Interviewer: What is the target, and where does the binder sit on it?

Designer: It is a peptidase M48 domain-containing protein from the Terrabacteria group. The binder, an antibody Fv, is modelled against a patch of helix and loop rich in charged side chains. All structures and binding effects here come from computation rather than measurement.

Interviewer: The target sequence is: MKNFLYLIVQCTWGILQSLLGLINFLLHIRDRHYFYHGAVITEWNDKSSVSLGMFVFVTKEPYFYDKLKVEYTKDELLKRLLVHEYGHTLQSLILGPLYLIVIGIPSTLWGFLPNLHKKRKDEQISYFSFFTEGWANRLGEKVTGEKSMGNLVID

The starting design is: VH: QVQLVQSGAEVKKPGASVKVSCKASGYTFTKHTINWVRQAPRQGLEWMGMITPREGITRYAQKFKDRVTMTRDTSTSTVYMELSSLRSEDTAVYYCARQDRKGSLNLGFAYWGQGTLVTVSS VL: DIVMTQTPLSLSVTPGQPASISCRSSESLLDSNGNNNLYWYLHKPGQPPQLLIYLASNRASGVPDRFSGSGSGTDFTLKISRVEAEDVGVYYCMQLLTIIQTFGGGTKVEIK

Co-folded model of the target and the binder:
Amino acid sequence: MKNFLYLIVQCTWGILQSLLGLINFLLHIRDRHYFYHGAVITEWNDKSSVSLGMFVFVTKEPYFYDKLKVEYTKDELLKRLLVHEYGHTLQSLILGPLYLIVIGIPSTLWGFLPNLHKKRKDEQISYFSFFTEGWANRLGEKVTGEKSMGNLVID
Amino acid sequence: QVQLVQSGAEVKKPGASVKVSCKASGYTFTKHTINWVRQAPRQGLEWMGMITPREGITRYAQKFKDRVTMTRDTSTSTVYMELSSLRSEDTAVYYCARQDRKGSLNLGFAYWGQGTLVTVSS
Amino acid sequence: DIVMTQTPLSLSVTPGQPASISCRSSESLLDSNGNNNLYWYLHKPGQPPQLLIYLASNRASGVPDRFSGSGSGTDFTLKISRVEAEDVGVYYCMQLLTIIQTFGGGTKVEIK
């Protein structure tokens, strides 16, 4: 029942990002796919992960694993990362067309601007301390009941 | 300067429990994992487990997992190791050690507590 | 668990002469970034262990340059170019590649 409503809202209110997600899903149709709380998950070959509407593209080999491998197994981090990315799909449900502007652009700038990346690396600041990422953690945890990325330092 | 100060020596009877503390200072407590290592008389160093102070995640060596509990108190910057159902072979010096990192590089354990002698005798 | 095997078990060295300690792991310690997660410690009586070498070949701060580490994968060596009296103690290799961390059995170094 909830998954049906999730689908309807993502395909209407969240249509812009869900269409982008659908296109990327079709480009990766040969990869493994499964459902997670209404979202369509693709395990792709990239080391990063992204969410577009109801579609999540999750790494099998997170780029930050070597930094955290003393404390965490790969499977634990992959599951926590899935919860985080699912949280981004919930932001898509809430914000609809504004998702790409309110979450997408600020999150991309936080992640990729060289000044901010250097600051996170030098000061060991959690990527997930930024409001777009922290909010995704909280939403994913609330809806799934599973642990997300917390304030892990990945840089 | 980084400092790890452990609680004092203890004498216990078989079957009892011991709780050793390790108080950290001189750094941001939540940024570094604390490990516990022991050495029994005439034996080598033995890794017992670790705790992440930020999330309280614990990992234990298989030998100790049923008897050891590690906890932390972030308000006092202190880590605790409790070993239960003590046996005479648990007589050892117990050390806490800080895990150092530089980015993704693991720099090992450069900072150690002074050690806590635990003696188990009837 | 990764098993760490050290040889020799003990070493008696004339002052000023070189010493060499071997450490072999049951699995490769090379990570995906090309780093060997092998560490050397010296444990002197009455003191906590002292880190000598990290990531197989890097000297820790304050460690004399007579200590050097080498090796890759499963075979590693600690060399002391000129053994001094203060170098007496038990040397341990340790792997930090996996969550469950393990020490070698130790190599006791004594002065003849």
């Amino acid at each position: 029942m909830k998954n049906f409503l999730y689908l309807i809202v993502q395909c209407t209110w969240g249509i812009l990002q869900s269409l982008l997600g659908l296109i990327n899903f079709l480009l990766h149709i040969r990869d493994r796919h499964y459902f997670y709380h209404g979202a369509v998950i693709t395990e792709w070959n990239d080391k990063s992960s992204v969410s577009l509407g109801m579609f999540v593209f999750v790494t099998k080999e997170p780029y930050f694993y070597d930094k955290l491998k003393v404390e965490y197994t790969k499977d634990e981090l992959l599951k926590r990362l899935l919860v985080h990315e699912y949280g981004h799909t919930l932001q898509s449900l809430i914000l609809g067309p504004l998702y790409l502007i309110v979450i997408g652009i600020p999150s991309t700038l936080w992640g990729f601007l060289p000044n901010l990346h250097k600051k996170r690396k030098d000061e060991q600041i959690s990527y997930f301390s930024f409001f777009t990422e922290g909010w995704a953690n909280r939403l994913g945890e609330k809806v799934t009941g599973e642990k997300s990325m917390g304030n892990l330092v990945i840089d | 300067q980084v400092q790890l100060v452990q609680s004092g020596a203890e004498v216990k009877k078989p079957g009892a429990s011991v709780k050793v503390s390790c108080k950290a200072s001189g750094y941001t407590f939540t940024k570094h994992t604390i490990n516990w290592v022991r050495q029994a008389p005439r034996q080598g160093l033995e890794w017992m487990g670790m705790i992440t102070p930020r999330e309280g995640i614990t990992r234990y060596a298989q030998k100790f997992k049923d008897r050891v509990t590690m906890t932390r108190d972030t308000s006092t910057s202190t880590v605790y190791m409790e070993l239960s159902s003590l046996r005479s072979e648990d007589t050892a010096v117990y050390y806490c050690a800080r895990q150092d990192r530089k980015g993704s590089l693991n720099l090992g354990f450069a900072y150690w507590g002074q050690g806590t002698l635990v003696t188990v005798s009837s | 668990d990764i098993v760490m095997t050290q040889t020799p078990l003990s070493l008696s060295v004339t002052p000023g002469q070189p010493a060499s300690i071997s450490c072999r792991s049951s699995e490769s310690l090379l990570d995906s970034n090309g780093n060997n997660n092998l560490y050397w410690y010296l444990h002197k009586p009455g003191q906590p262990p002292q880190l000598l070498i990290y990531l197989a070949s890097n000297r820790a701060s304050g460690v004399p340059d007579r200590f050097s580490g080498s090796g890759s994968g499963t075979d590693f060596t600690l060399k002391i170019s000129r053994v001094e009296a203060e170098d007496v103690g038990v040397y341990y290799c340790m792997q930090l590649l996996t969550i469950i961390q393990t020490f070698g059995g130790g190599t006791k170094v004594e002065i003849k």

Numbering runs sequentially along each chain, with binder residues marked VH or VL, and the baseline is the best design so far. In the first trial, how does VH R101F affect recognition of the target?

Designer: Predicted recognition suffers badly. The arginine, in CDR-H3, lies against target K67 despite their like charges. With phenylalanine, the antibody has no reliable placement, so there are no new contacts to explain the loss.

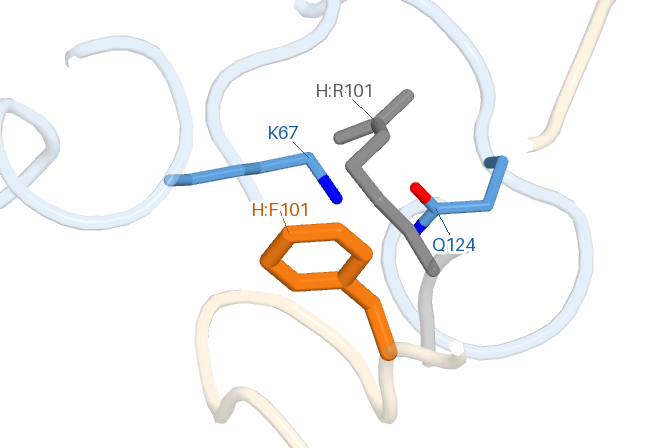
VH R101F beside target K67 and Q124, with the old side chain gray, the new one orange and target residues blue. The close-ups each come from a single predicted structure, whose polar contacts are dashed; a bond that most other predictions lack is treated as absent in the text.

Interviewer: If VH E55R and VL I99Q were the only differences from the baseline, would binding remain the same?

Designer: No, it is predicted to fall sharply. VH E55, in CDR-H2, hydrogen-bonds to target Y72 and forms a salt bridge with target R80, while VL I99, in CDR-L3, rests along target V70 through T73. The variant's position is uncertain. Charge repulsion and lost nonpolar contact are both plausible causes.

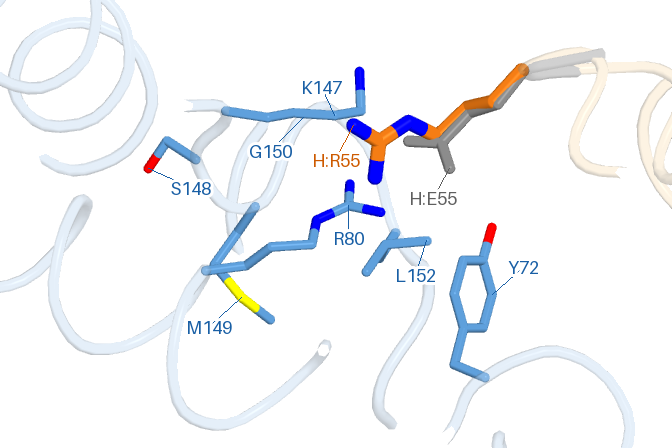
VH E55R, overlaid on the baseline's pose, with target Y72, R80, K147 and L152.

Interviewer: Does VH Q99L help or hurt?

Designer: It helps greatly in the prediction and becomes the baseline. This CDR-H3 glutamine only grazes target V70, and leucine grazes target V70 and E71. Elsewhere, VL D31 gains contact with target D66, VL N37 hydrogen-bonds to target K69, and the close approach of like charges between VH R101 and target K67 disappears. The benefit may therefore be indirect.

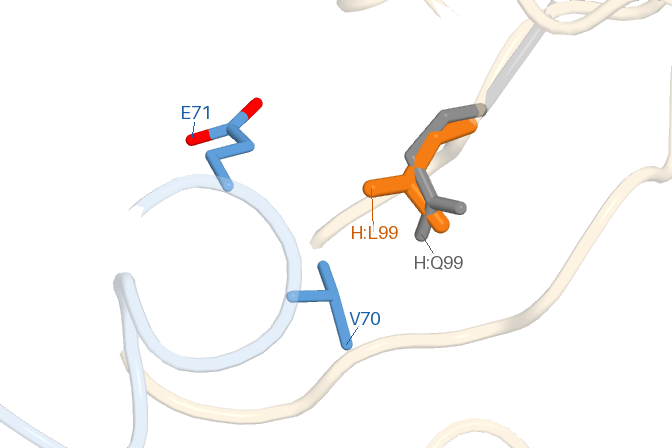
VH Q99L with target V70 and E71.

Interviewer: Does the VL I99P variant bind more tightly or more loosely than the baseline?

Designer: Neither; it is expected to bind about as well, so isoleucine stays. Proline covers the same stretch, target V70 through T73, while VH L99 and VH N106 settle against target V70. Either nonpolar side chain seems to suit this surface.

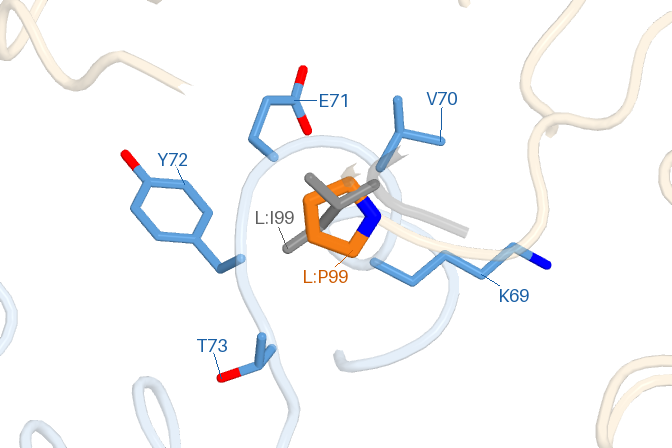
VL I99P with target K69 through T73.

Interviewer: Is binding better after VH T52I, or not?

Designer: Better, yes, as modelled, and the change is kept. Threonine in CDR-H2 contacts target E71, whereas isoleucine also reaches target Y72. VL L97 gains contact with target K69 too. A larger nonpolar side chain probably fits the tyrosine ring better.

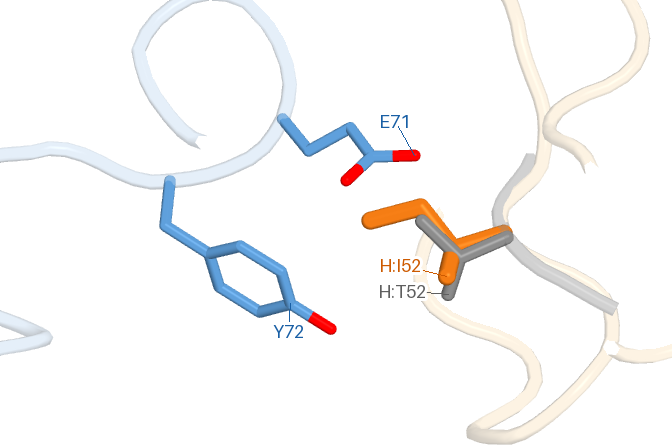
VH T52I with target E71 and Y72.

Interviewer: What does VH R101F do to recognition on this baseline?

Designer: Predicted recognition looks essentially the same, and arginine stays. Here it lies against target K67, hydrogen-bonds to that residue's backbone and forms a salt bridge with target E71. Phenylalanine instead meets target Q124, and VH S104 loses contact with target K67. The cost of this change apparently depends on the surrounding sequence.

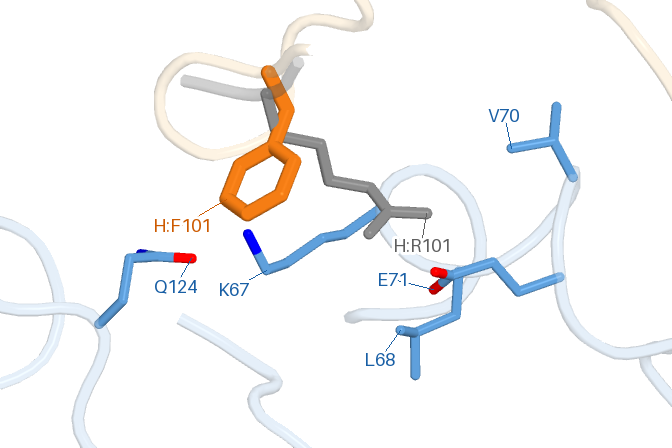
VH R101F with target K67, E71 and Q124.

Interviewer: With VH R101F and VH A110V together, would binding remain the same?

Designer: Yes, computed binding is about level, and neither is kept. Phenylalanine gives up arginine's bonds and only brushes target K67 and V70. VH position 110, in CDR-H3, has no lasting target contact either way. VH S104, VL L96 and VL L97 also lose contacts, so the interface doesn't explain the tolerance.

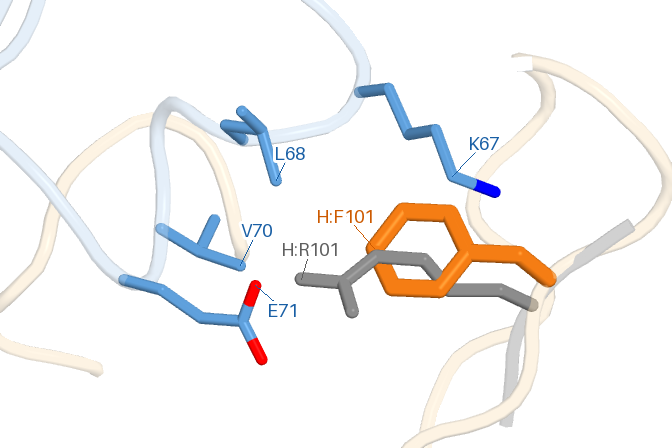
VH R101F with target K67, L68, V70 and E71.

Interviewer: Does the reversal VH L99Q help or hurt?

Designer: Neither, by prediction, so the baseline holds. Both side chains just skim target V70 and E71, though VL D31 loses its fit against target D66, and VL L96 against target V70. Leucine's earlier advantage may be redundant with VH I52 present.

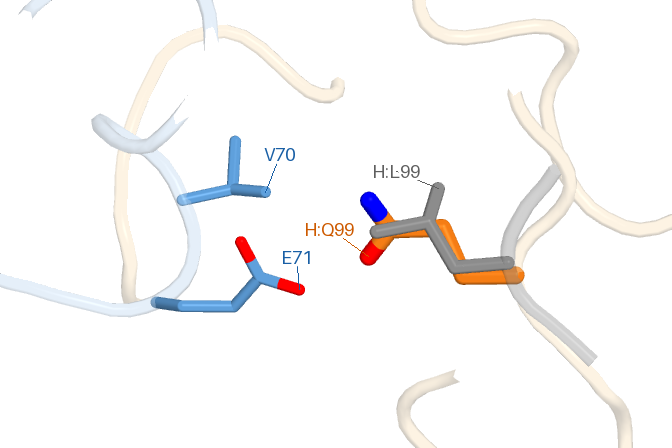
VH L99Q with target V70 and E71.

Interviewer: Does VH K31R make binding tighter or looser?

Designer: Neither; modelled binding is similar, and lysine stays. In CDR-H1, it hydrogen-bonds to the backbone of target E123 and Q124. Arginine keeps the first bond and leans against the second residue, so either long, positive side chain seems adequate.

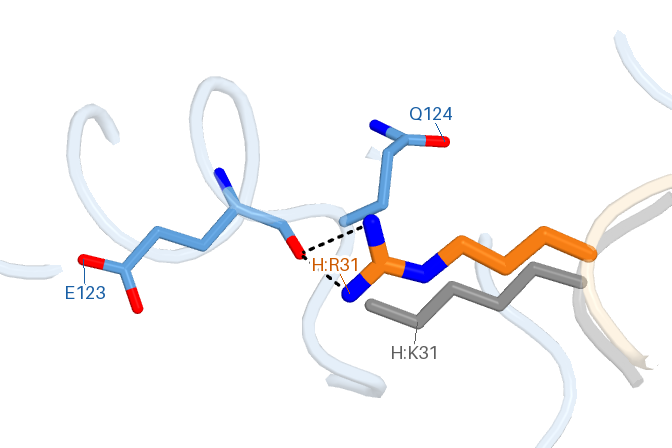
VH K31R with target E123 and Q124.

Interviewer: Is binding better after VH I52T with VL L96M?

Designer: Not better; it is predicted to be about unchanged, and neither is adopted. Threonine keeps target E71 but loses target Y72. In CDR-L3, leucine's contact with target V70 gives way to methionine's faint touch on target K69 and V70, and VL L97 loses target K69. Given isoleucine's earlier benefit, methionine might compensate, but the contacts don't show how.

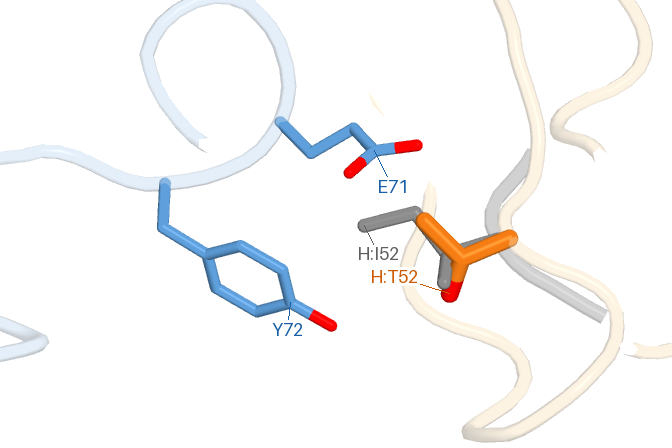
VH I52T with target E71 and Y72.

Interviewer: How does VH E55T affect recognition?

Designer: Predicted recognition suffers greatly, so glutamate stays. Threonine, shorter and uncharged, loses the salt bridge to target R80 and the hydrogen bond to target Y72, which it now scarcely reaches. Hydrogen bonds from VH K31 to target E123 and from VH T33 to target E71 also go. This suggests that the glutamate steadies the wider interface.

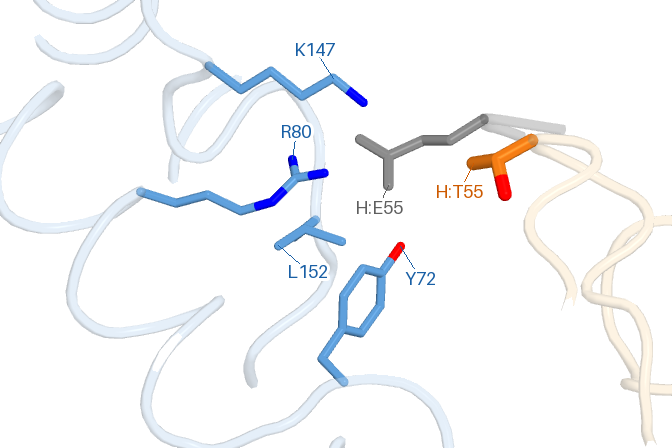
VH E55T with target Y72, R80, K147 and L152.

Interviewer: If VH P53V and VH L99Q were the only differences, would binding stay the same?

Designer: No, it is predicted to increase, and both enter the baseline. Neither proline nor valine at this CDR-H2 position holds a target contact. VH position 99 still skims target V70 and E71, and VL L96 loses target V70. Since VH L99Q alone is neutral on the same baseline, valine probably supplies the gain, perhaps by adjusting the loop bearing VH I52 and VH E55. The contacts themselves offer no explanation.

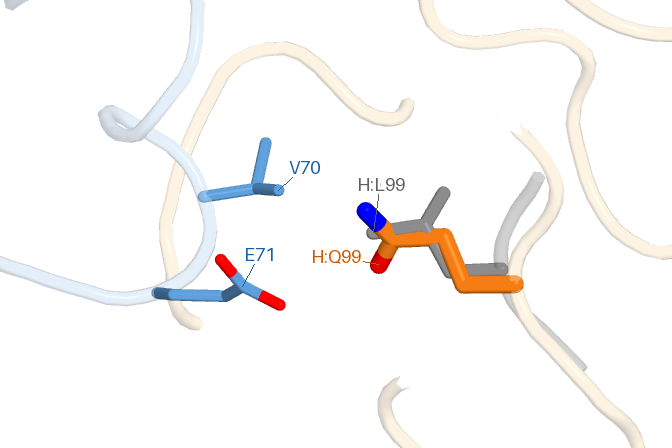
VH L99Q with target V70 and E71.

Interviewer: Does VH M50Y with VL I99D help or hurt?

Designer: It hurts severely in the prediction, and both are dropped. VH M50, in CDR-H2, sits against target E71, as does VL I99. The variant has no dependable bound arrangement. Aspartate may repel that glutamate, or tyrosine may crowd it, but this trial cannot separate the two.

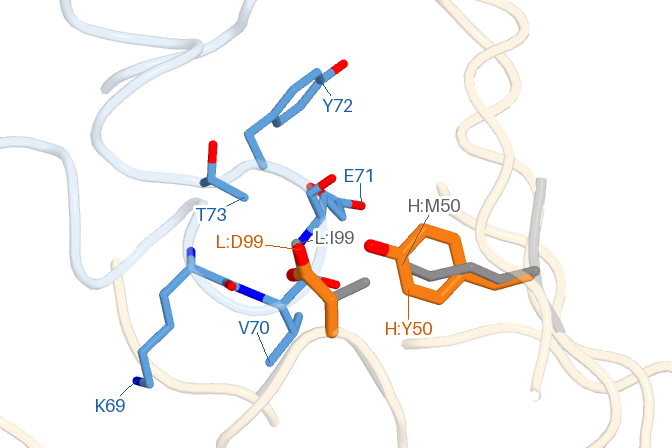
VL I99D and VH M50Y, overlaid on the baseline's pose, with target K69 through T73.

Interviewer: Does the variant with VH M50W and VH S104D bind more tightly or more loosely?

Designer: Much more loosely, as modelled, so the baseline stands. Tryptophan keeps methionine's contact with target E71 and adds target V70. In CDR-H3, serine rests against target K67, whereas aspartate only grazes target D66 and K67. VH R101 no longer lies against target K67, and VL N33 loses its hold on target D66. Added bulk, repulsion from target D66, or both could be responsible.

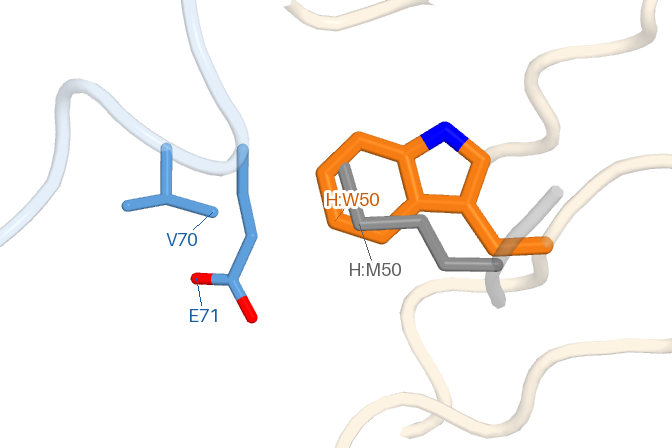
VH M50W with target V70 and E71.

Interviewer: Is binding better after VL T98Y, or not?

Designer: Better, yes, by prediction, and it is carried forward. This CDR-L3 threonine hardly reaches target K69 and V70, while tyrosine lies against target Y65 and K69. VL D31 also settles against target K69, though VL I99 loses target V70. The ring probably helps by covering an aromatic neighbour and the lysine's hydrocarbon stem.

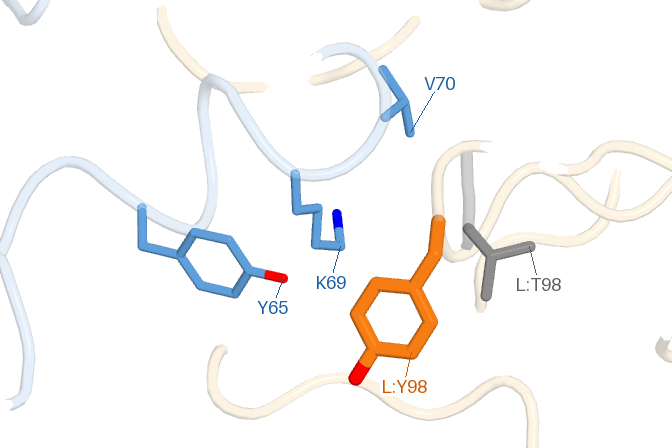
VL T98Y with target Y65, K69 and V70.

Interviewer: What is the effect of VH R54K on recognition?

Designer: Computed recognition looks essentially the same, so arginine stays. From CDR-H2 it brushes target N151 and V153, while lysine sits more firmly against target N151. The charge is conserved, and the closer contact seems to add little.

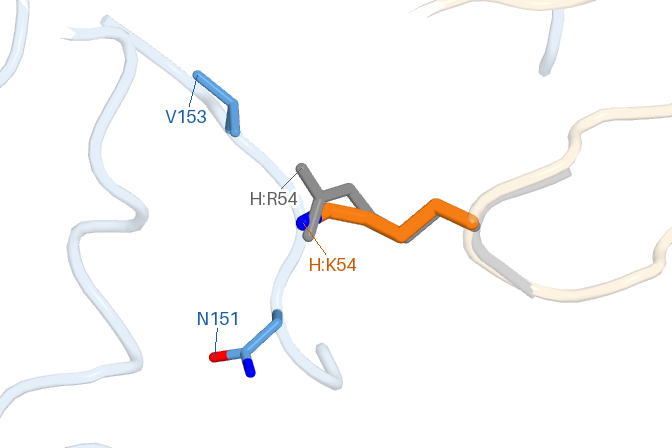
VH R54K with target N151 and V153.

Interviewer: Which design comes out best overall?

Designer: The one carrying VH T52I, VH P53V and VL T98Y, with VH position 99 back at glutamine. It is predicted to bind far better than the start, and its interface is modelled with confidence.

Its sequence is: VH: QVQLVQSGAEVKKPGASVKVSCKASGYTFTKHTINWVRQAPRQGLEWMGMIIVREGITRYAQKFKDRVTMTRDTSTSTVYMELSSLRSEDTAVYYCARQDRKGSLNLGFAYWGQGTLVTVSS VL: DIVMTQTPLSLSVTPGQPASISCRSSESLLDSNGNNNLYWYLHKPGQPPQLLIYLASNRASGVPDRFSGSGSGTDFTLKISRVEAEDVGVYYCMQLLYIIQTFGGGTKVEIK

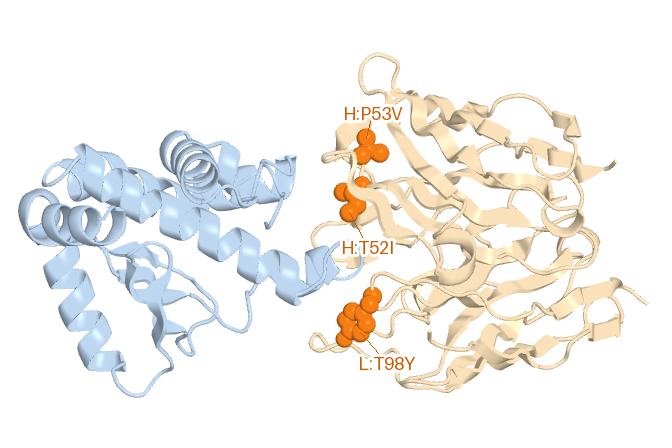
The whole final complex, with the target pale blue, the binder pale orange and side chains that differ from the start as orange spheres.

Interviewer: What does this target want from a binder?

Designer: The predictions favor nonpolar cover over the target loop around E71 and Y72, from isoleucine at VH 52 and isoleucine or proline at VL 99. They also favor tyrosine at VL 98 against target Y65 and K69, and probably valine at VH 53.

Among polar contacts, the best supported is glutamate at VH 55, facing target Y72 and R80. In the modelled interface, VH T33 and VH R59 also bond to target E71, the latter pairing with target E76 as well. CDR-H3 holds target K67, VL D31 pairs with target K69, and VL S32 and VL N33 hydrogen-bond to target D66. Arginine is the safer choice at VH 101, since phenylalanine is tolerated only in some backgrounds.

The predictions argue against removing the acid at VH 55. They also disfavor large aromatics at VH 50, a polar or acidic residue at VL 99 and aspartate at VH 104, though those warnings rest on paired changes.